# Fitting a minibinder to HI_0293

How does a small helical protein grip a surface where long, positively charged side chains sit beside small polar groups and exposed hydrophobic ones? Every polar group it covers gives up water and needs something in return. Here that surface belongs to HI_0293, a probable heavy metal-dependent transcriptional regulator from Haemophilus influenzae.

Target sequence: MNISEAAKLVGLSTKQIRDYEKMGLIKPAVRSLSGYRNYGESDLERLHFIRHSRNVGFSLHQIAQLLALQDNPKRSCREVKVLTAQHIATLNQQIEQLQKMVQKLQHWHDSCQGNDNPECLILNGLNG

Starting 78-residue binder: GLTAEEEAALAEDRAEFRDVLDELDDEEAEEFLSDHISYQRAYVRREGSAVARAFLEFMEREERRHRRDVRRRARRRQ

The predicted pose of the binder on its target:
């Protein structure tokens, strides 16, 4: 099937599929006589895996590691669990950083009188 | 000249390329054209086939058409 059909079936853009090929996350597409890309069933399965992994926040580097584990018939669930635990730790660190950003903005917001003065504690904090 | 098989393959590939391009917005189409043209230029350098060159020429023509269409739509919004 062509790239447009593949994109529709897996819920990705054609740009995303091309980018994943450039990055080596999927194998180079089979080419027609003129060089045009053709996607098979195994390509679609791999694209679905990449999409789902992105949806839970895995980086492209982590997805490459997950794909290597998927491709290895001797893999253990322990190896995947280690990767997942590392990712959960990364996500928790991001939650903490976002919480710190909220606290800083909340402090400036709560300190602002909401009056007509040109002096603004929120803007002063952002200039900071 | 191209063989009958090569002509048929080229015609099918041109039609599919146009169909994909027509479904994309302007930014997506620009990236699609840039990516495919870049790859096809490298492919033509490696393989050198007449059918590969003909497909590259088609893509470059589609890129020029796309750029004209984008400029035309932008003027209509003014």
């Amino acid at each position: 099937m062509n790239i447009s059909e593949a994109a529709k079936l897996v819920g990705l853009s054609t740009k995303q599929i091309r980018d994943y090929e450039k990055m080596g996350l999927i194998k180079p597409a089979v080419r027609s006589l003129s060089g045009y890309r053709n996607y098979g069933e195994s390509d679609l399965e791999r694209l679905h895996f990449i999409r789902h992994s992105r949806n839970v926040g895995f980086s492209l580097h982590q997805i490459a590691q997950l794909l290597a584990l998927q491709d290895n018939p001797k893999r253990s669930c322990r190896e995947v669990k280690v990767l997942t635990a590392q990712h959960i730790a990364t996500l928790n660190q991001q939650i903490e950083q976002l919480q710190k950003m909220v606290q800083k903005l909340q402090h400036w917001h709560d300190s602002c009188q909401g009056n007509d003065n040109p002096e603004c504690l929120i803007l002063n904090g952002l200039n900071g | 000249g191209l063989t009958a098989e090569e002509e048929a393959a080229l015609a099918e590939d041109r039609a599919e390329f146009r169909d994909v391009l027509d479904e994309l917005d302007d930014e997506e189409a620009e990236e699609f054209l840039s990516d495919h043209i870049s790859y096809q230029r490298a492919y033509v350098r490696r393989e050198g086939s007449a059918v590969a060159r003909a497909f590259l020429e088609f893509m470059e023509r589609e890129e020029r058409r796309h750029r004209r269409d984008v400029r035309r739509r932008a003027r209509r919004r003014q």

All structures and binding effects here are inferred by computation, not observed in experiments. Each variant is built on the incumbent, the best design so far, and compared with it. Residues are the binder's unless marked as the target's.

## 1. E31->Q

Q: The starting design has no reliable placement on the target, so its residues have no assignable partners. Does E31->Q, removing a charge from helix 2, make it stickier?

A: No, it is predicted to stick about as poorly, and its placement remains uncertain.

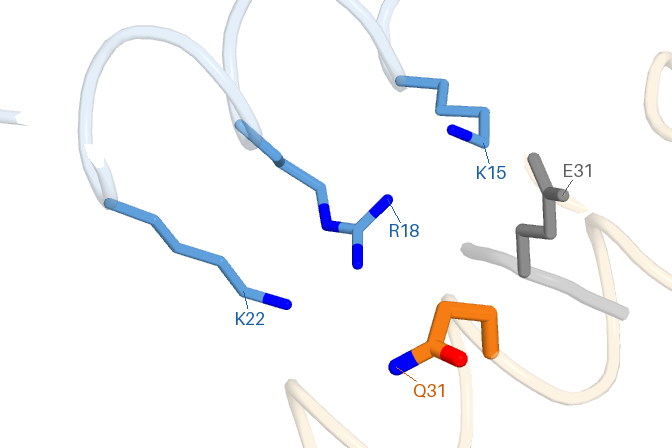
E31->Q with target K15, R18 and K22; close-ups show old side chains gray, new ones orange and target residues blue. Each close-up shows one of several predicted models, with close polar atoms joined by dashes; a bond that most other predictions lack is treated as absent in the text.

## 2. D13->L, D35->E, H36->N

Q: Does binding improve with hydrophobic D13->L in helix 1, plus D35->E and H36->N in helix 2?

A: No, predicted binding is on a par with the start, still without a convincing fit.

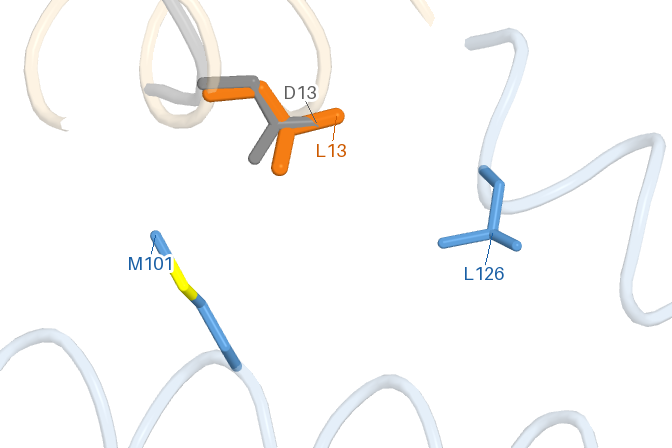
D13->L with target M101 and L126, the old binder overlaid on the new pose.

## 3. V20->N, Y43->F

Q: V20->N adds an amide to helix 1, and Y43->F removes a hydroxyl from helix 2. Do they compromise binding?

A: No, the prediction matches the incumbent's poor showing, and neither new residue has dependable contacts.

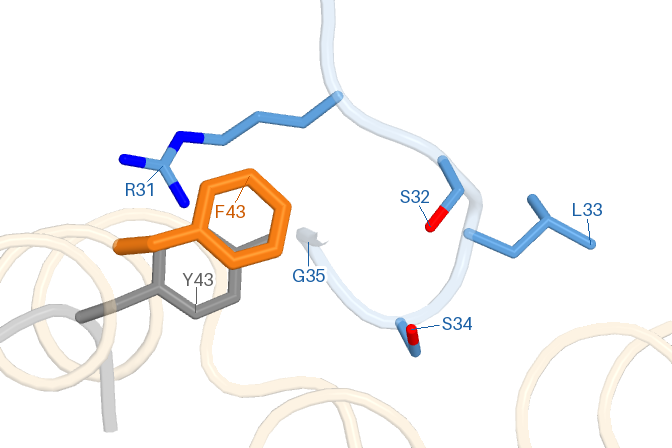
Y43->F with target R31, S32, L33, S34 and G35.

## 4. D35->Y, V51->L, F55->M

Q: Should we avoid D35->Y, an acid traded for a ring, combined with V51->L and F55->M in helix 3?

A: Not necessarily; the set is computed to be neutral, though it leaves the binder unsettled.

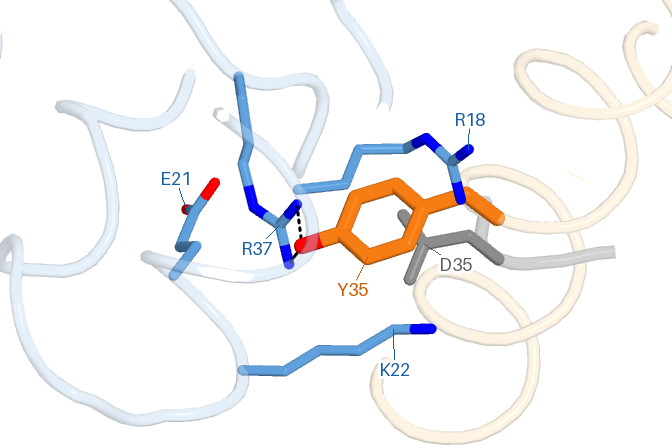
D35->Y with target R18, E21, K22 and R37.

## 5. F32->V, V51->S, F55->Y

Q: F32->V shrinks a helix 2 side chain, while V51->S and F55->Y add hydroxyls to helix 3. What is the predicted effect on binding?

A: None. No trustworthy interface emerges.

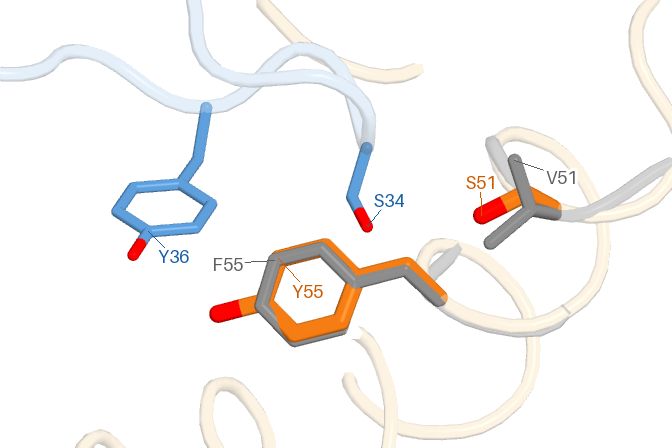
F55->Y and V51->S with target S34 and Y36, the old binder overlaid on the new pose.

## 6. D13->R, D35->E, H36->N

Q: Does the charge reversal D13->R, alongside D35->E and H36->N, make the binder stickier?

A: No, it is modelled as about equally sticky. In this company, arginine settles the binder no better than leucine does.

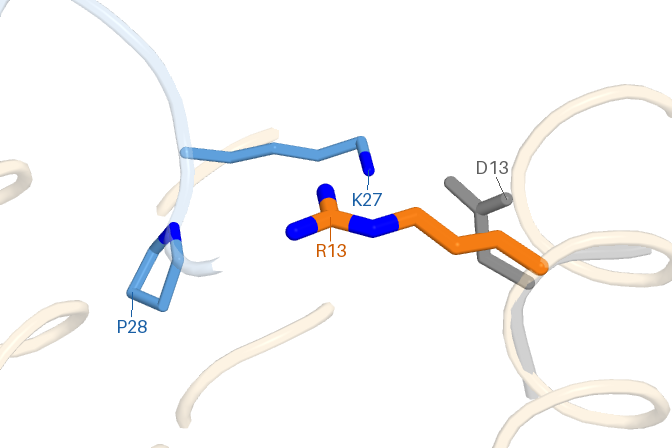
D13->R with target K27 and P28, the old binder overlaid on the new pose.

## 7. E16->Y, Y39->R, Q40->N

Q: E16->Y in helix 1, with Y39->R and Q40->N in helix 2, shifts the charge toward positive. Does binding improve?

A: No, predicted binding is just as poor, with no clear docking site. The starting design remains the incumbent.

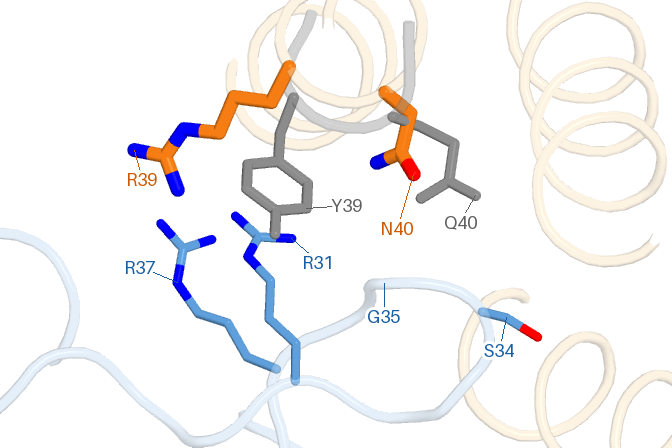
Y39->R and Q40->N with target R31, S34, G35 and R37, the old binder overlaid on the new pose.

## 8. A9->I, V20->N, Y39->E

Q: A9->I and V20->N alter helix 1, and Y39->E puts an acid on helix 2, all at positions without established partners. Do they compromise binding?

A: No, they are a predicted improvement, and all three are carried forward.

The binder now has a defined placement. I9 rests against target L33 and N20 against target S4, while E39 lies along target R18 and forms a salt bridge with target R37. A larger hydrophobic side chain and an acid among arginines plausibly anchor both helices. No substitution earns sole credit, and V20->N brings no gain in variant 3.

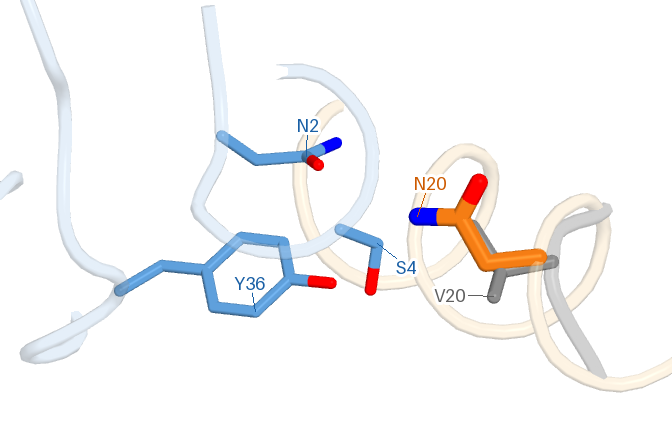
V20->N with target N2, S4 and Y36, the old binder overlaid on the new pose.

## 9. D13->Q, N20->L, V51->S

Q: D13 hydrogen-bonds to target S32 and S34 and leans on target Y36. N20 touches target S4, and V51 meets target L33 and S34. Should the combination D13->Q, N20->L and V51->S be avoided?

A: Yes, predicted binding drops, and the placement becomes uncertain again. Altered hydrogen bonding at 13, lost polarity at 20 or weaker packing at 51 could each contribute.

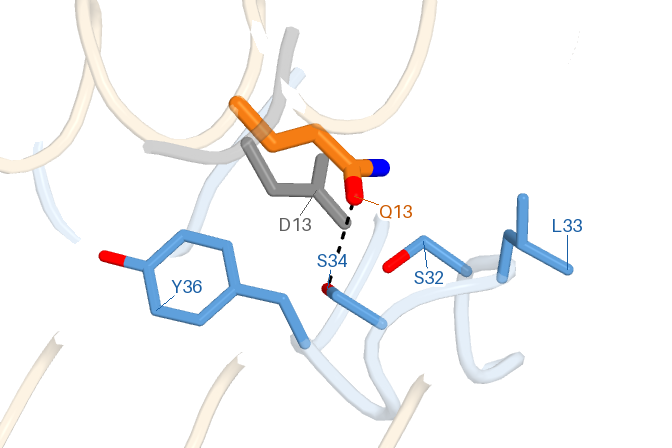
D13->Q with target S32, L33, S34 and Y36.

## 10. E6->V, E16->T, V51->L

Q: E6 grazes target L33, and V51 sits against target L33 and S34. E16 hydrogen-bonds to target N2 and contacts target Y36, but lies near the like-charged target E5. What verdict describes the predicted effect of E6->V, E16->T and V51->L?

A: Decline. No reliable fit survives. The bulkier leucine may crowd the target, but the contacts do not identify the cause.

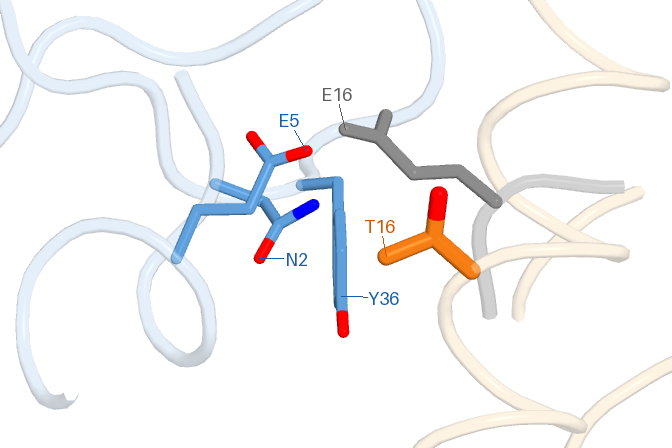
E16->T with target N2, E5 and Y36.

## 11. D13->M

Q: Does D13->M alone, replacing the partner of target S32, S34 and Y36, make the binder stickier?

A: No, it is predicted to be less sticky, and it loses its defined placement.

This variant isolates position 13. Methionine can pack against a ring but is a poor replacement for a carboxylate accepting hydrogen bonds from serines. Those bonds probably help hold helix 1 in place.

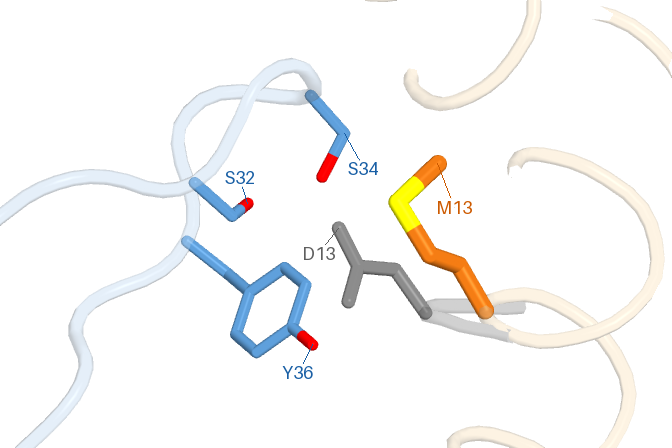
D13->M with target S32, S34 and Y36.

## 12. F17->D, F32->Q, E39->D

Q: F17 rests on target Y36, F32 brushes target S4, and E39 engages target R18 and R37. Do F17->D, F32->Q and E39->D improve on the incumbent?

A: No, computed binding is on a par, so the incumbent stays.

D17 still touches target Y36, Q32 hydrogen-bonds to target T14 and R18, and D39 pairs with target R31 and R37. Elsewhere, E31 and D35 gain salt bridges to target K15 and K22, respectively. The added polar contacts bring no net gain, perhaps because they only repay the cost of shedding water.

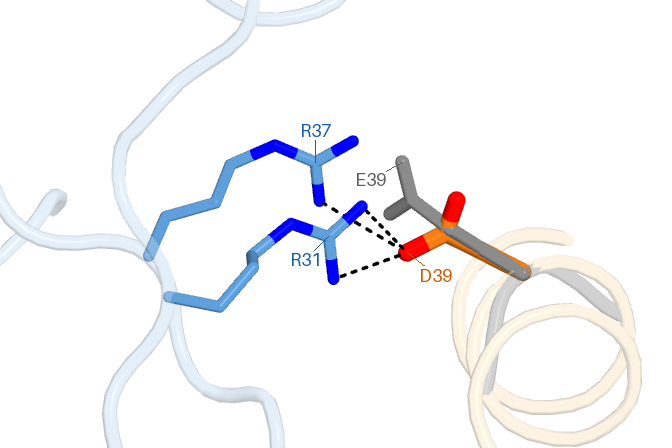
E39->D with target R31 and R37, the old binder overlaid on the new pose.

## 13. E39->Q, Y43->Q, R46->D

Q: E39 pairs with target R37, Y43 lies over target R31 and G35, and R46 sits near the like-charged target R31. Do E39->Q, Y43->Q and R46->D compromise binding?

A: Yes, predicted binding suffers, and the binder no longer docks convincingly. Losing the acid at 39, the ring at 43 or both may outweigh any relief of repulsion at 46.

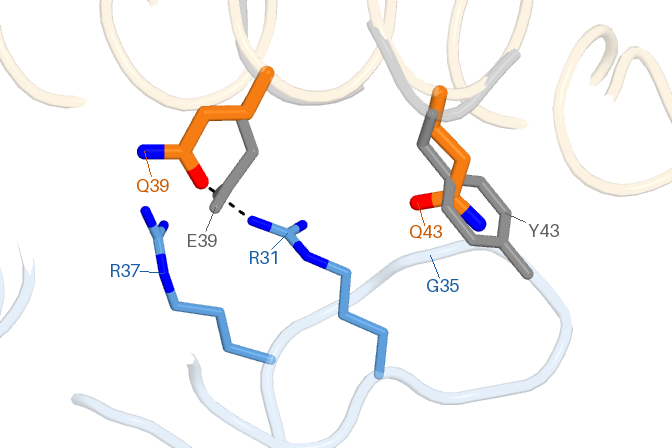
E39->Q and Y43->Q with target R31, G35 and R37, the old binder overlaid on the new pose.

## 14. E16->K

Q: E16 hydrogen-bonds to target N2 and packs against target N2 and Y36, close to target E5. Should the charge reversal E16->K be avoided?

A: No, it boosts predicted binding and joins the incumbent.

K16 only skims target N2 and Y36, while E39 gains a salt bridge to target R31. Relief of repulsion from target E5 plausibly outweighs the lost hydrogen bond. Variant 10 also removes this acid, but threonine itself or the accompanying substitutions may cancel the benefit there.

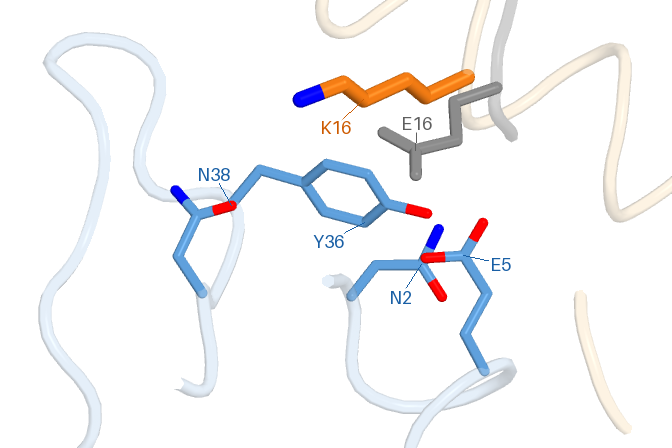
E16->K with target N2, E5, Y36 and N38.

## 15. K16->S, Y43->F, V51->I

Q: K16 skims target N2 and Y36, Y43 covers target R31 and G35, and V51 meets target L33 and S34. What binding change is predicted for K16->S, Y43->F and V51->I?

A: None. The incumbent is retained.

F43 and I51 keep the same partners, suggesting that the hydroxyl at 43 is dispensable. S16 hydrogen-bonds to target N2 and N20 to target Y36, but E39 loses its bridge to target R31. These gains and losses may balance.

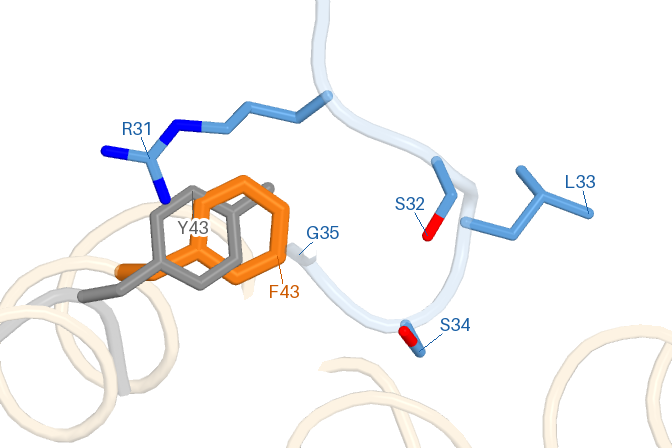
Y43->F with target R31, S32, L33, S34 and G35.

## 16. F17->Q, H36->E

Q: F17 rests on target Y36, while H36 hardly reaches target I3, S4 and Y36. Do F17->Q and H36->E make the binder stickier?

A: Yes, it is predicted to be stickier, and both substitutions are kept.

E36 forms a salt bridge with target R37, and Q17 maintains contact with target Y36. That tyrosine also gains packing from K16 and a hydrogen bond from N20. Another acid facing the arginines is a likely explanation, although neither substitution is tested alone.

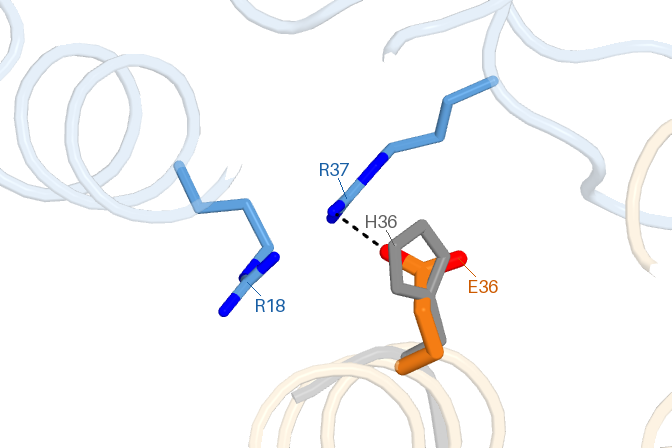
H36->E with target R18 and R37, the old binder overlaid on the new pose.

## 17. K16->S, E28->D, S49->T

Q: K16 now leans on target Y36, E28 in helix 2 has no lasting target partner, and loop residue S49 grazes target L33. Do K16->S, E28->D and S49->T improve binding?

A: Yes, predicted binding improves, and this variant becomes the incumbent.

S16 hydrogen-bonds to target N2 and Y36, whereas D28 and T49 gain no partners. E39 adds a salt bridge to target R18 as D35 gives one up. A small hydroxyl seems to suit position 16, but K16->S also appears in neutral variant 15, so any benefit may depend on its surroundings.

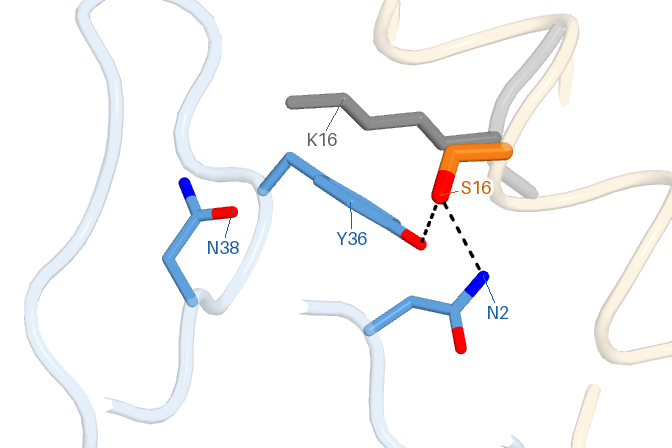
K16->S with target N2, Y36 and N38.

## The resulting design and what the target wants

Variant 17 is the best overall: GLTAEEEAILAEDRASQRDNLDELDDEDAEEFLSDEISEQRAYVRREGTAVARAFLEFMEREERRHRRDVRRRARRRQ

It carries A9->I, E16->S, F17->Q, V20->N, E28->D, H36->E, Y39->E and S49->T. It is predicted to bind far better than the start, with moderate confidence in the modelled interface.

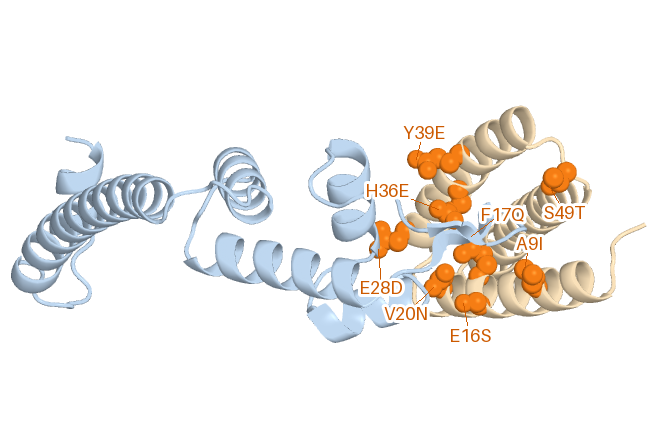
The final complex, with the target pale blue, the binder pale orange and side chains that differ from the start as orange spheres.

On helix 1, the predictions favor hydrophobic I9 against target L33, D13 bonding to target S32 and S34, and neutral polar residues at 16, 17 and 20 around target N2, S4 and Y36. On helix 2, they favor acids: E36 and E39 among target R18, R31 and R37, with E31 and D35 reaching target K15 and K22. A ring at 43 covers target R31 and G35, while hydrophobic V51 and F55 meet the patch formed by target L33, S34 and Y36.

Single substitutions argue most directly against methionine at 13 and glutamate at 16. With less certainty, because other changes accompany them, the predictions also discourage leucine at 20, neutralizing 39, removing the ring at 43, and serine or leucine at 51, where valine or isoleucine fits.